Mutating a nanobody against a DUF1573 protein

The target was a DUF1573 domain-containing protein from Mucilaginibacter terrenus, or possibly one domain of it, and the binder was a 124-residue nanobody. Residues are numbered sequentially along each chain, not by an antibody scheme.

Target sequence: MKLIICLLLFSMCSCGVQNTPILLYRSKGIPLIVTKQKISLKQGCHVDIVLKNTGLSALRKVFVDVNYYDASGYYIITTRSNIIDCLKPGQIASFATSAIISDTEPISKALVIPGLM

Starting nanobody: EVQLVESGGGLVRAGGSLRLSCAASLRTSPDTTYSMGWFRQDPGKEREFVAAINMYRGITSYPDSVKGRFTISKDNARNAVYLQMNNLKPEDTAVYYCAVFLHRRGSDEPDQYWGQGTQVTVSS

Predicted structure:
């Protein structure tokens, strides 16, 4: 159901034109929620995401990995954001990373996964 | 299982150049794809992203700190990547790790494999 909804939204948003990739987030059990997100295609595929620590403990060495996929679901590349040394309960932080897109290799989905070092 | 061998590290003066190499021993299949990349780490600090390349399509990524100075390239016959590092600065001093991100069709995310690292030292 969730994948079908994402696929339908992608099709509606890019009917006849493949412009904006879908940005997805999966916390993997880390108590970080998305408060803002943006994906842009100027000079490549650039991902900006803002996360909040909703846990009771500080999180150390916080980053996100972004996994990029094409329209067929084919995996392309993984990139890693800046690293935040300490994110206390209730604090927010910004994360960014990008992939250089060739004109013939469009990205249609970016999956953001937080990690702790 | 994937094994990685890095080479090409060493001591160089600021403004100089080095070329790192990393070869992967891996078996691909029609249902897998992979990318390779370089990360670096000073003792007591976190591992910083340096460069990545898709091994099939050649899509690349660099952080701003190295963009324009470092270039990643690939050799698919050898399952290898190279990092050309130009205009080196003392802050580029680190252990450089090669990584493979191996994705199987249908999985949510790639598996990660890491090399042992090669030391790069840039003196003033």
């Amino acid at each position: 159901m969730k994948l079908i909804i994402c696929l339908l939204l992608f099709s509606m948003c890019s009917c006849g034109v493949q412009n904006t990739p879908i940005l997805l987030y999966r916390s993997k059990g880390i108590p970080l929620i998305v408060t803002k997100q943006k994906i842009s295609l100027k000079q490549g595929c650039h991902v900006d995401i803002v996360l909040k620590n909703t846990g009771l403990s500080a999180l150390r060495k916080v980053f996100v990995d972004v996994n990029y996929y094409d329209a067929s679901g084919y995996y392309i590349i993984t990139t890693r954001s800046n690293i935040i040394d300490c994110l206390k309960p209730g604090q927010i932080a910004s994360f960014a990373t990008s992939a250089i897109i060739s004109d013939t290799e469009p990205i249609s989905k970016a999956l953001v996964i937080p990690g702790l070092m | 299982e994937v094994q990685l061998v890095e080479s090409g590290g060493g001591l160089v003066r600021a403004g100089g150049s080095l070329r790192l190499s990393c070869a992967a021993s891996l078996r691909t299949s029609p249902d897998t794809t992979y990318s390779m990349g370089w990360f670096r780490q000073d003792p007591g600090k976190e591992r910083e992203f340096v460069a990545a390349i898709n091994m099939y399509r050649g899509i690349t990524s660099y952080p701003d700190s190295v963009k324009g100075r470092f270039t990643i390239s690939k050799d698919n016959a050898r399952n290898a990547v190279y990092l050309q590092m130009n205009n080196l600065k003392p802050e580029d001093t680190a252990v450089y790790y090669c990584a493979v991100f191996l994705h199987r069709r249908g999985s949510d995310e790639p598996d990660q494999y890491w090399g042992q690292g090669t030391q790069v030292t840039v003196s003033s």

The starting design sat across target residues Y74 to R80, a loop running into a strand. In CDR1, T33 touched target Y74, while S35 hydrogen-bonded to Y75. CDR2 lay along target I76 and I77, with its R57 reaching the acidic D70 and E105. CDR3 placed F101, H103 and P110 around target Y75, and its D108 and E109 paired with target R26 and K28. Framework residues F39 and F49 rested against target R80.

All structures and binding changes here came from computational modelling, and none was measured. Each candidate was built on, and compared with, the best design so far, called the template.

Candidate 1. With R57W in CDR2, recognition of the target was predicted to continue about unaltered. The arginine had lain against target Y74 and formed salt bridges with D70 and E105, whereas tryptophan only rested on E105. Either those bridges contributed little here or the broad ring compensated for them. The template stayed as it was.

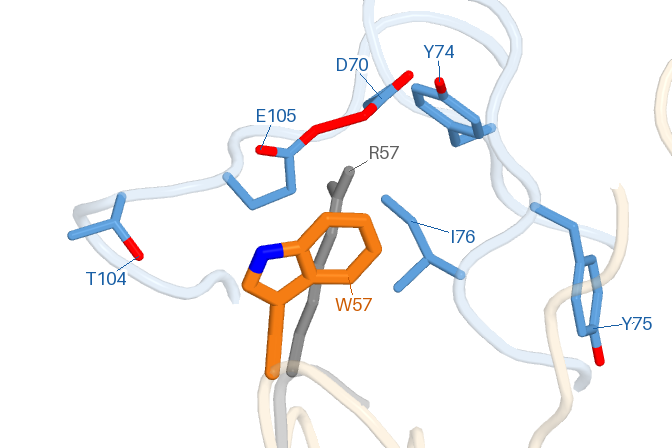
R57W, with the old side chain in gray, the new one in orange, and target residues including D70, Y74 and E105 in blue. Throughout, dashed lines are the polar contacts of just the one model drawn; the discussion ignores those that don't recur across predictions.

Candidate 2. Variant R57P behaved in the model as a compromised binder. It could not be docked with confidence, so no new contacts could be read. Proline lacks arginine's charge and reach, and also restricts the backbone, which may explain why it fared worse than tryptophan.

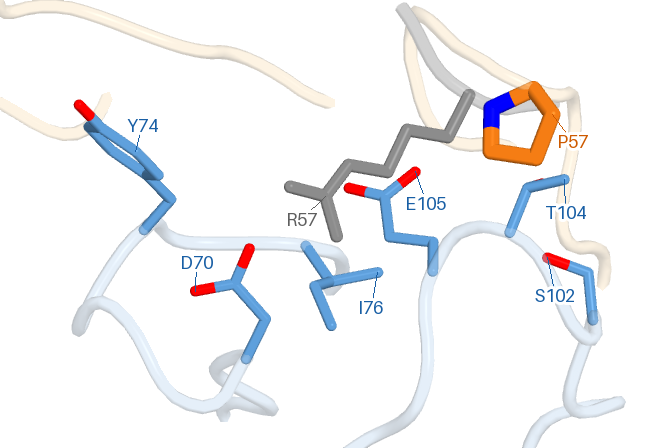
R57P near target D70, Y74, I76 and E105.

Candidate 3. Predicted affinity for S61H/E109R went down, and the binding geometry became uncertain. In CDR2, S61 had hydrogen-bonded to the backbone of target S98; in CDR3, E109 had paired with target K28. Histidine could have crowded the first site and arginine repelled the lysine at the second, but their effects could not be separated.

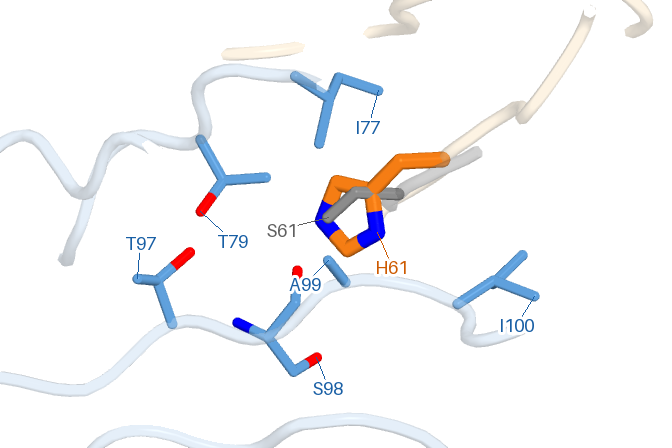
S61H beside target T79, S98, A99 and I100.

Candidate 4. When S35D/N54R was made, predicted recognition deteriorated sharply, and no reliable complex emerged. Both original residues had formed hydrogen bonds, S35 with target Y75 and N54 with the backbone of I76. This aromatic and aliphatic surface probably accommodated charges poorly, although either mutation could have been responsible.

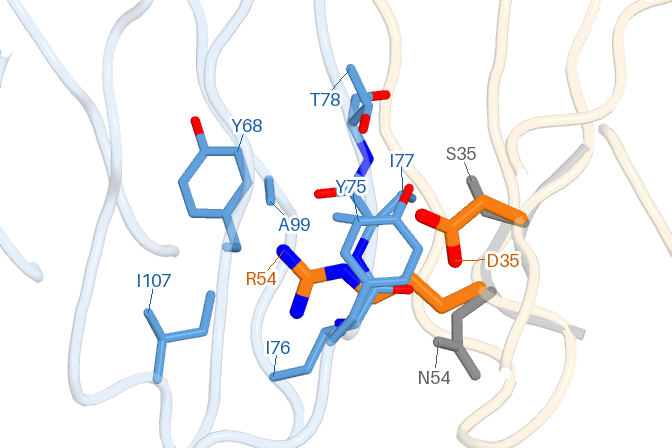
S35D/N54R laid onto the template's pose, with target Y75, I76, I77 and T78.

Candidate 5. Variant G58L was modelled as an improved binder. This CDR2 glycine had no lasting target contact, but the leucine's backbone hydrogen-bonded to target S102. Binder R57 and I59 also came against target D103, while Q112 lost its bond to target D65. Because the new bond used the main chain, leucine may have helped by steadying a flexible loop. This became the template.

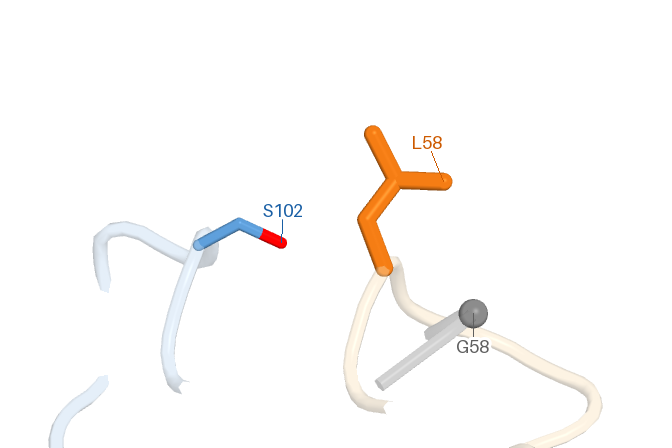
G58L next to target S102.

Candidate 6. Predicted affinity for R57N/P110K fell steeply, with no trustworthy placement on the target. R57 had by now been pairing with target D70, D103 and E105, and P110 in CDR3 had rested against target N67 and Y75. The mutations removed a charge from an acidic patch and replaced a compact ring with a flexible, charged chain; both were plausible costs.

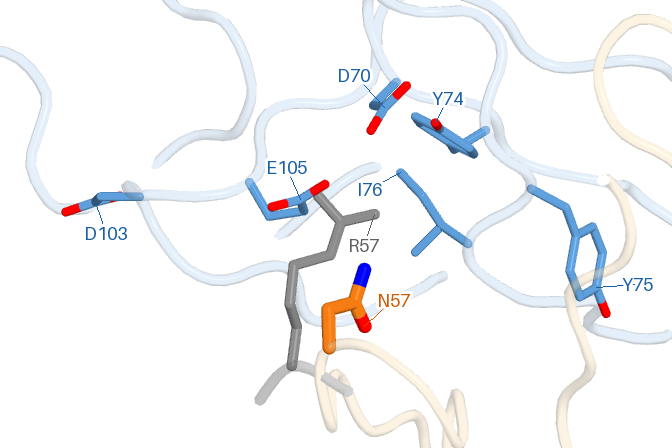
R57N among target D70, I76, D103 and E105.

Candidate 7. With R57P/D108E, recognition was expected to deteriorate. Proline touched target P106 but gave up the arginine's salt bridges. In CDR3, E108 retained the salt bridge to target R26 and the backbone bond to Y69, though it packed less against R26. Proline was the likelier culprit, having already scored poorly alone.

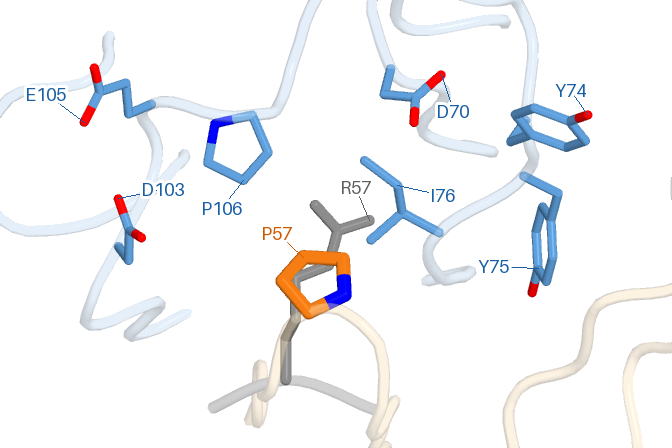
R57P with target D70, D103, E105 and P106.

Candidate 8. Variant R105L in CDR3 was computed to be a weaker binder. Leucine still lay against target Y74 but could not reproduce the arginine's hydrogen bond to it. Binder F49 also lost its packing on target R80, and R57 its packing on D103. A purely hydrophobic side chain seemed a poor match for this position.

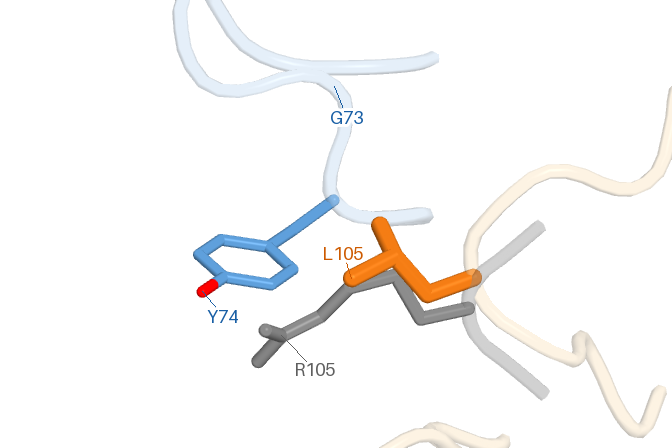
R105L beside target G73 and Y74.

Candidate 9. Predicted affinity for I59Y/S61E in CDR2 dropped greatly. Both larger side chains found contacts, including hydrogen bonds to the backbone of target I100. However, position 61 lost its bond to target S98, binder L58 its backbone bond to S102, and binder T60 its backbone pairing with I100. The added bulk apparently disturbed the main-chain fit, and the new contacts did not repay that loss.

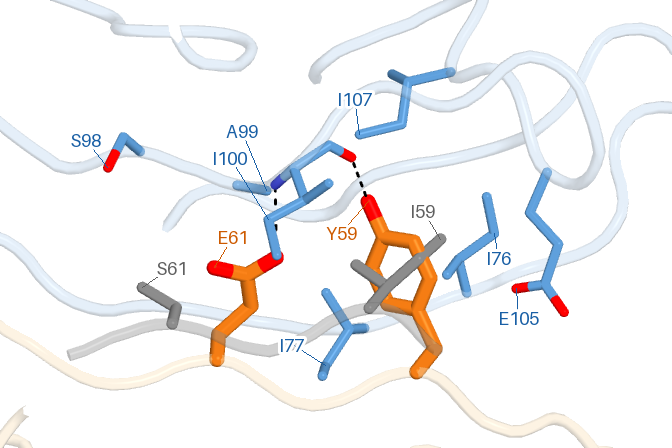
I59Y/S61E near target I76, I77, A99, I100 and E105.

Candidate 10. Once I53N was introduced into CDR2, modelled recognition deteriorated severely. Both residues merely grazed target I77, so direct contact did not explain the result. Binder L58 switched its backbone bond from target S102 to D103, and I59 lost contact with D103. The isoleucine may have supported the loop from within the nanobody.

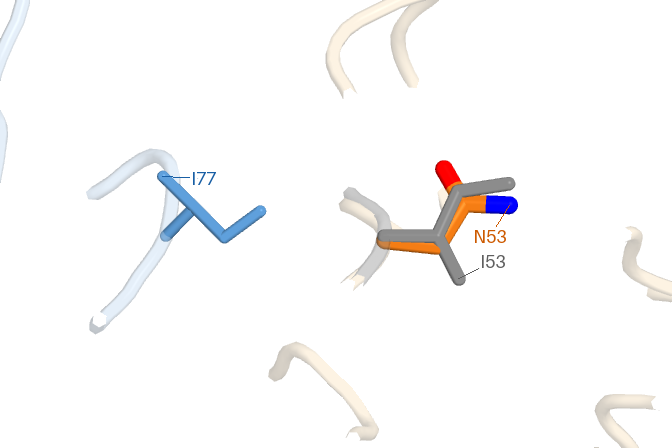
I53N near target I77.

Candidate 11. Variant S61D behaved computationally as a badly compromised binder, with no dependable pose. Serine had fitted against target T79 and bonded to the backbone of S98. Aspartate is larger and cannot donate a hydrogen bond, so it probably suited this spot poorly. This single mutation showed that position 61 was sensitive on its own.

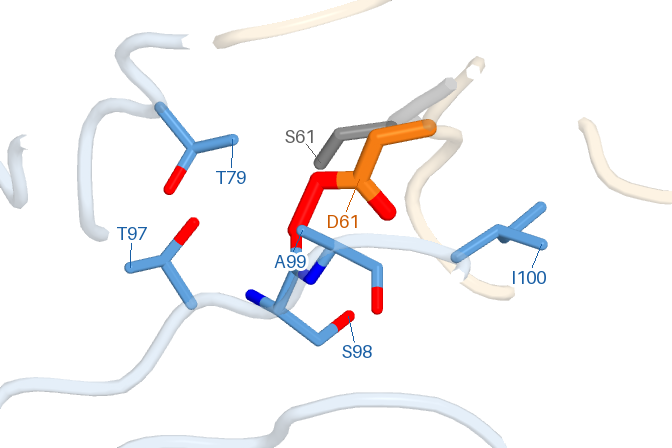
S61D facing target T79, S98 and A99.

Candidate 12. Predicted affinity for S35G in CDR1 went down sharply. Serine had hydrogen-bonded to target Y75 and nestled against Y75 and I77, while glycine made only glancing contact with Y75. Binder R57 and I59 also lost packing on target D103. Small size was evidently not enough, and the hydroxyl probably mattered.

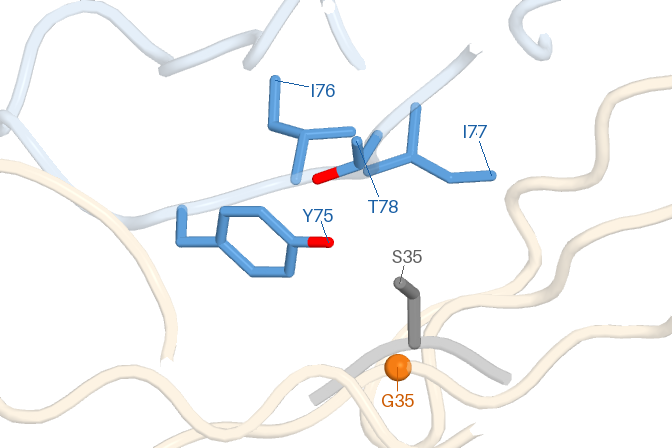
S35G beside target Y75 and I77.

Candidate 13. With R57K/H103F, recognition was predicted to become much poorer. Lysine kept only the salt bridge to target E105, and binder L58 lost its bond to S102. In CDR3, phenylalanine touched target Y69 and Y75 just as histidine had. The visible losses lay in CDR2, but a cost from H103F could not be excluded.

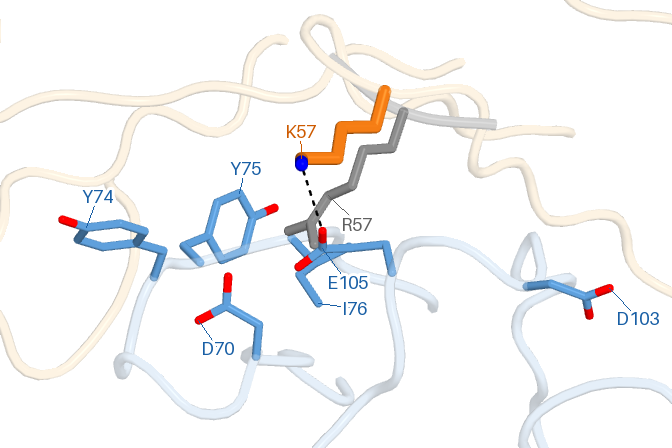
R57K near target D70, D103 and E105.

Candidate 14. Variant L58V/T60I in CDR2 came out of the model as a weaker binder. The backbone bonds to target S102 and I100 both survived, so the contacts offered no explanation. Valine and isoleucine both branch close to the main chain, and the pair may have altered the loop's preferred shape.

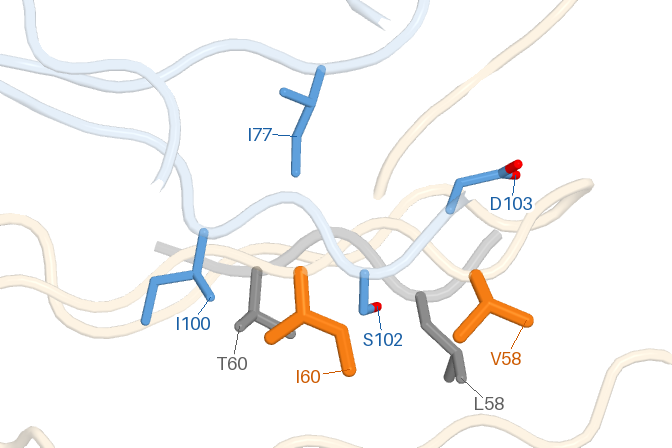
L58V/T60I alongside target I77, I100, S102 and D103.

Candidate 15. Predicted affinity for R105K/D108E in CDR3 rose greatly. The longer E108 kept its links to target R26 and Y69 and also reached L111, while K105 lost the arginine's steady contact with target Y74. Binder Q112 regained its bond to target D65, and I59 lost contact with D103. These modest shifts did not fully explain the gain, and neither mutation was tested alone. Both entered the template.

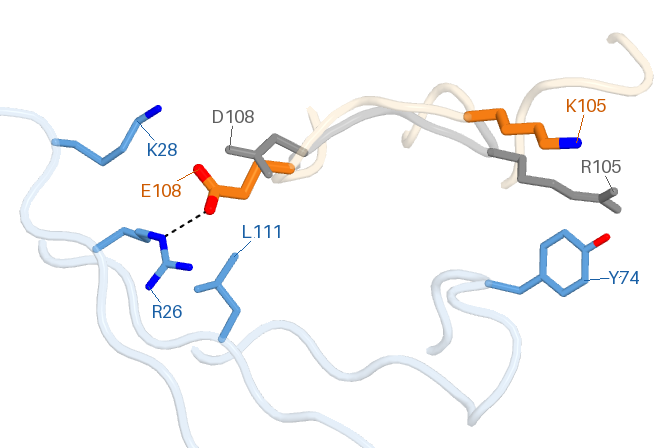
R105K/D108E with target R26, K28, Y74 and L111.

Candidate 16. When E109Q was made in CDR3, predicted recognition deteriorated. Glutamine preserved the contact with target I113 but lost the salt bridge to K28. Since the two side chains are nearly the same shape, this comparison pointed fairly cleanly to the value of the negative charge.

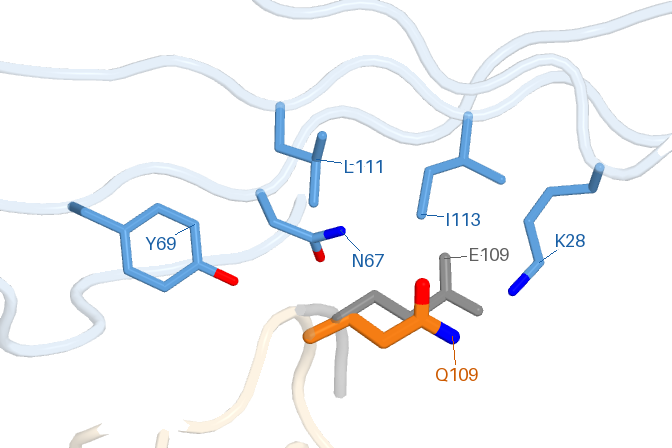
E109Q near target K28 and I113.

Candidate 17. Variant R57Y was modelled as a poorer binder. Tyrosine exchanged the salt bridge to target D70 for a hydrogen bond and lay against I76 and P106. Binder T33 gained contacts with target Y74 and Y75, but framework R47 and F49 lost theirs with M117 and T79. Unlike tryptophan in the starting design, this ring did not seem to make up for the missing charge.

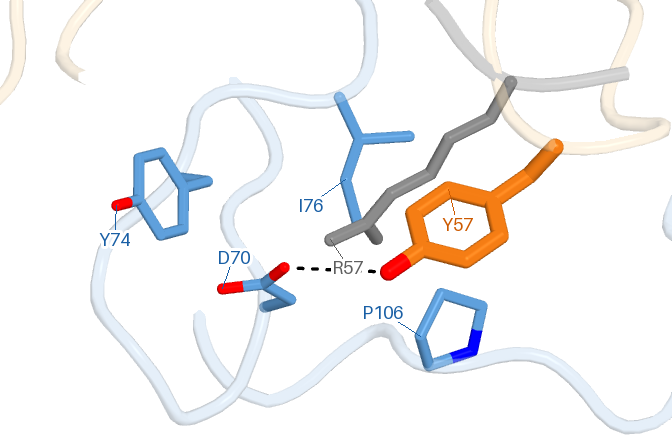
R57Y among target D70, Y74, I76 and P106.

Candidate 18. Predicted affinity for N54S in CDR2 went up. Serine kept the hydrogen bond to the backbone of target I76 and added contact with I77. In CDR1, P30 and T33 gained hydrogen bonds to target Y74 and the Y75 backbone, respectively, although some framework contacts were lost. The shorter side chain may have let both loops settle closer. This mutation was kept.

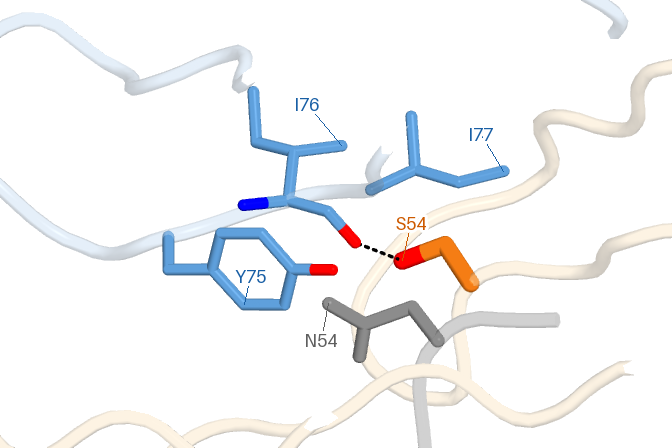
N54S against target Y75, I76 and I77.

The best design overall therefore carried N54S/G58L/R105K/D108E. It was predicted to bind far better than the start, with a confidently modelled interface. In that final model, K105 touched target Y74 and bonded to the S72 backbone, whereas E108 showed no steady contact, a reason to treat individual contacts cautiously.

Final nanobody: EVQLVESGGGLVRAGGSLRLSCAASLRTSPDTTYSMGWFRQDPGKEREFVAAISMYRLITSYPDSVKGRFTISKDNARNAVYLQMNNLKPEDTAVYYCAVFLHRKGSEEPDQYWGQGTQVTVSS

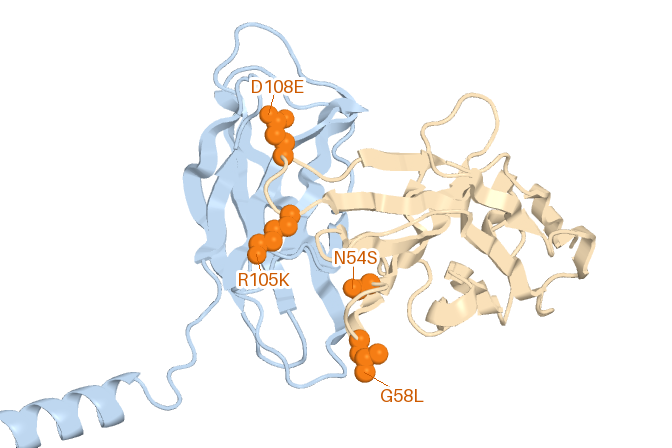
The final complex, with the target in pale blue, the binder in pale orange and the side chains that differ from the start as orange spheres.

What this target wanted, according to the predictions, began with a close fit around its Y74 to I77 segment. Small hydroxyl side chains were favored at binder positions 35 and 54, and likewise at 61 against the neighboring target S98. Binder F101, H103 and P110 surrounded target Y75, though none was tested alone. CDR2 was best served by I53, L58, I59 and T60, a combination that preserved backbone bonds to target I100 and S102.

Around that core, the predictions favored complementary charges: arginine at binder 57 facing the target's acidic loops, where only tryptophan held level, and glutamate at 109 facing target K28. Lysine at 105 and glutamate at 108 were favored as a pair. They argued against bulk or charge at 61, glycine at 35, asparagine at 53, proline or tyrosine at 57, leucine at 105, and removing the charge at 109.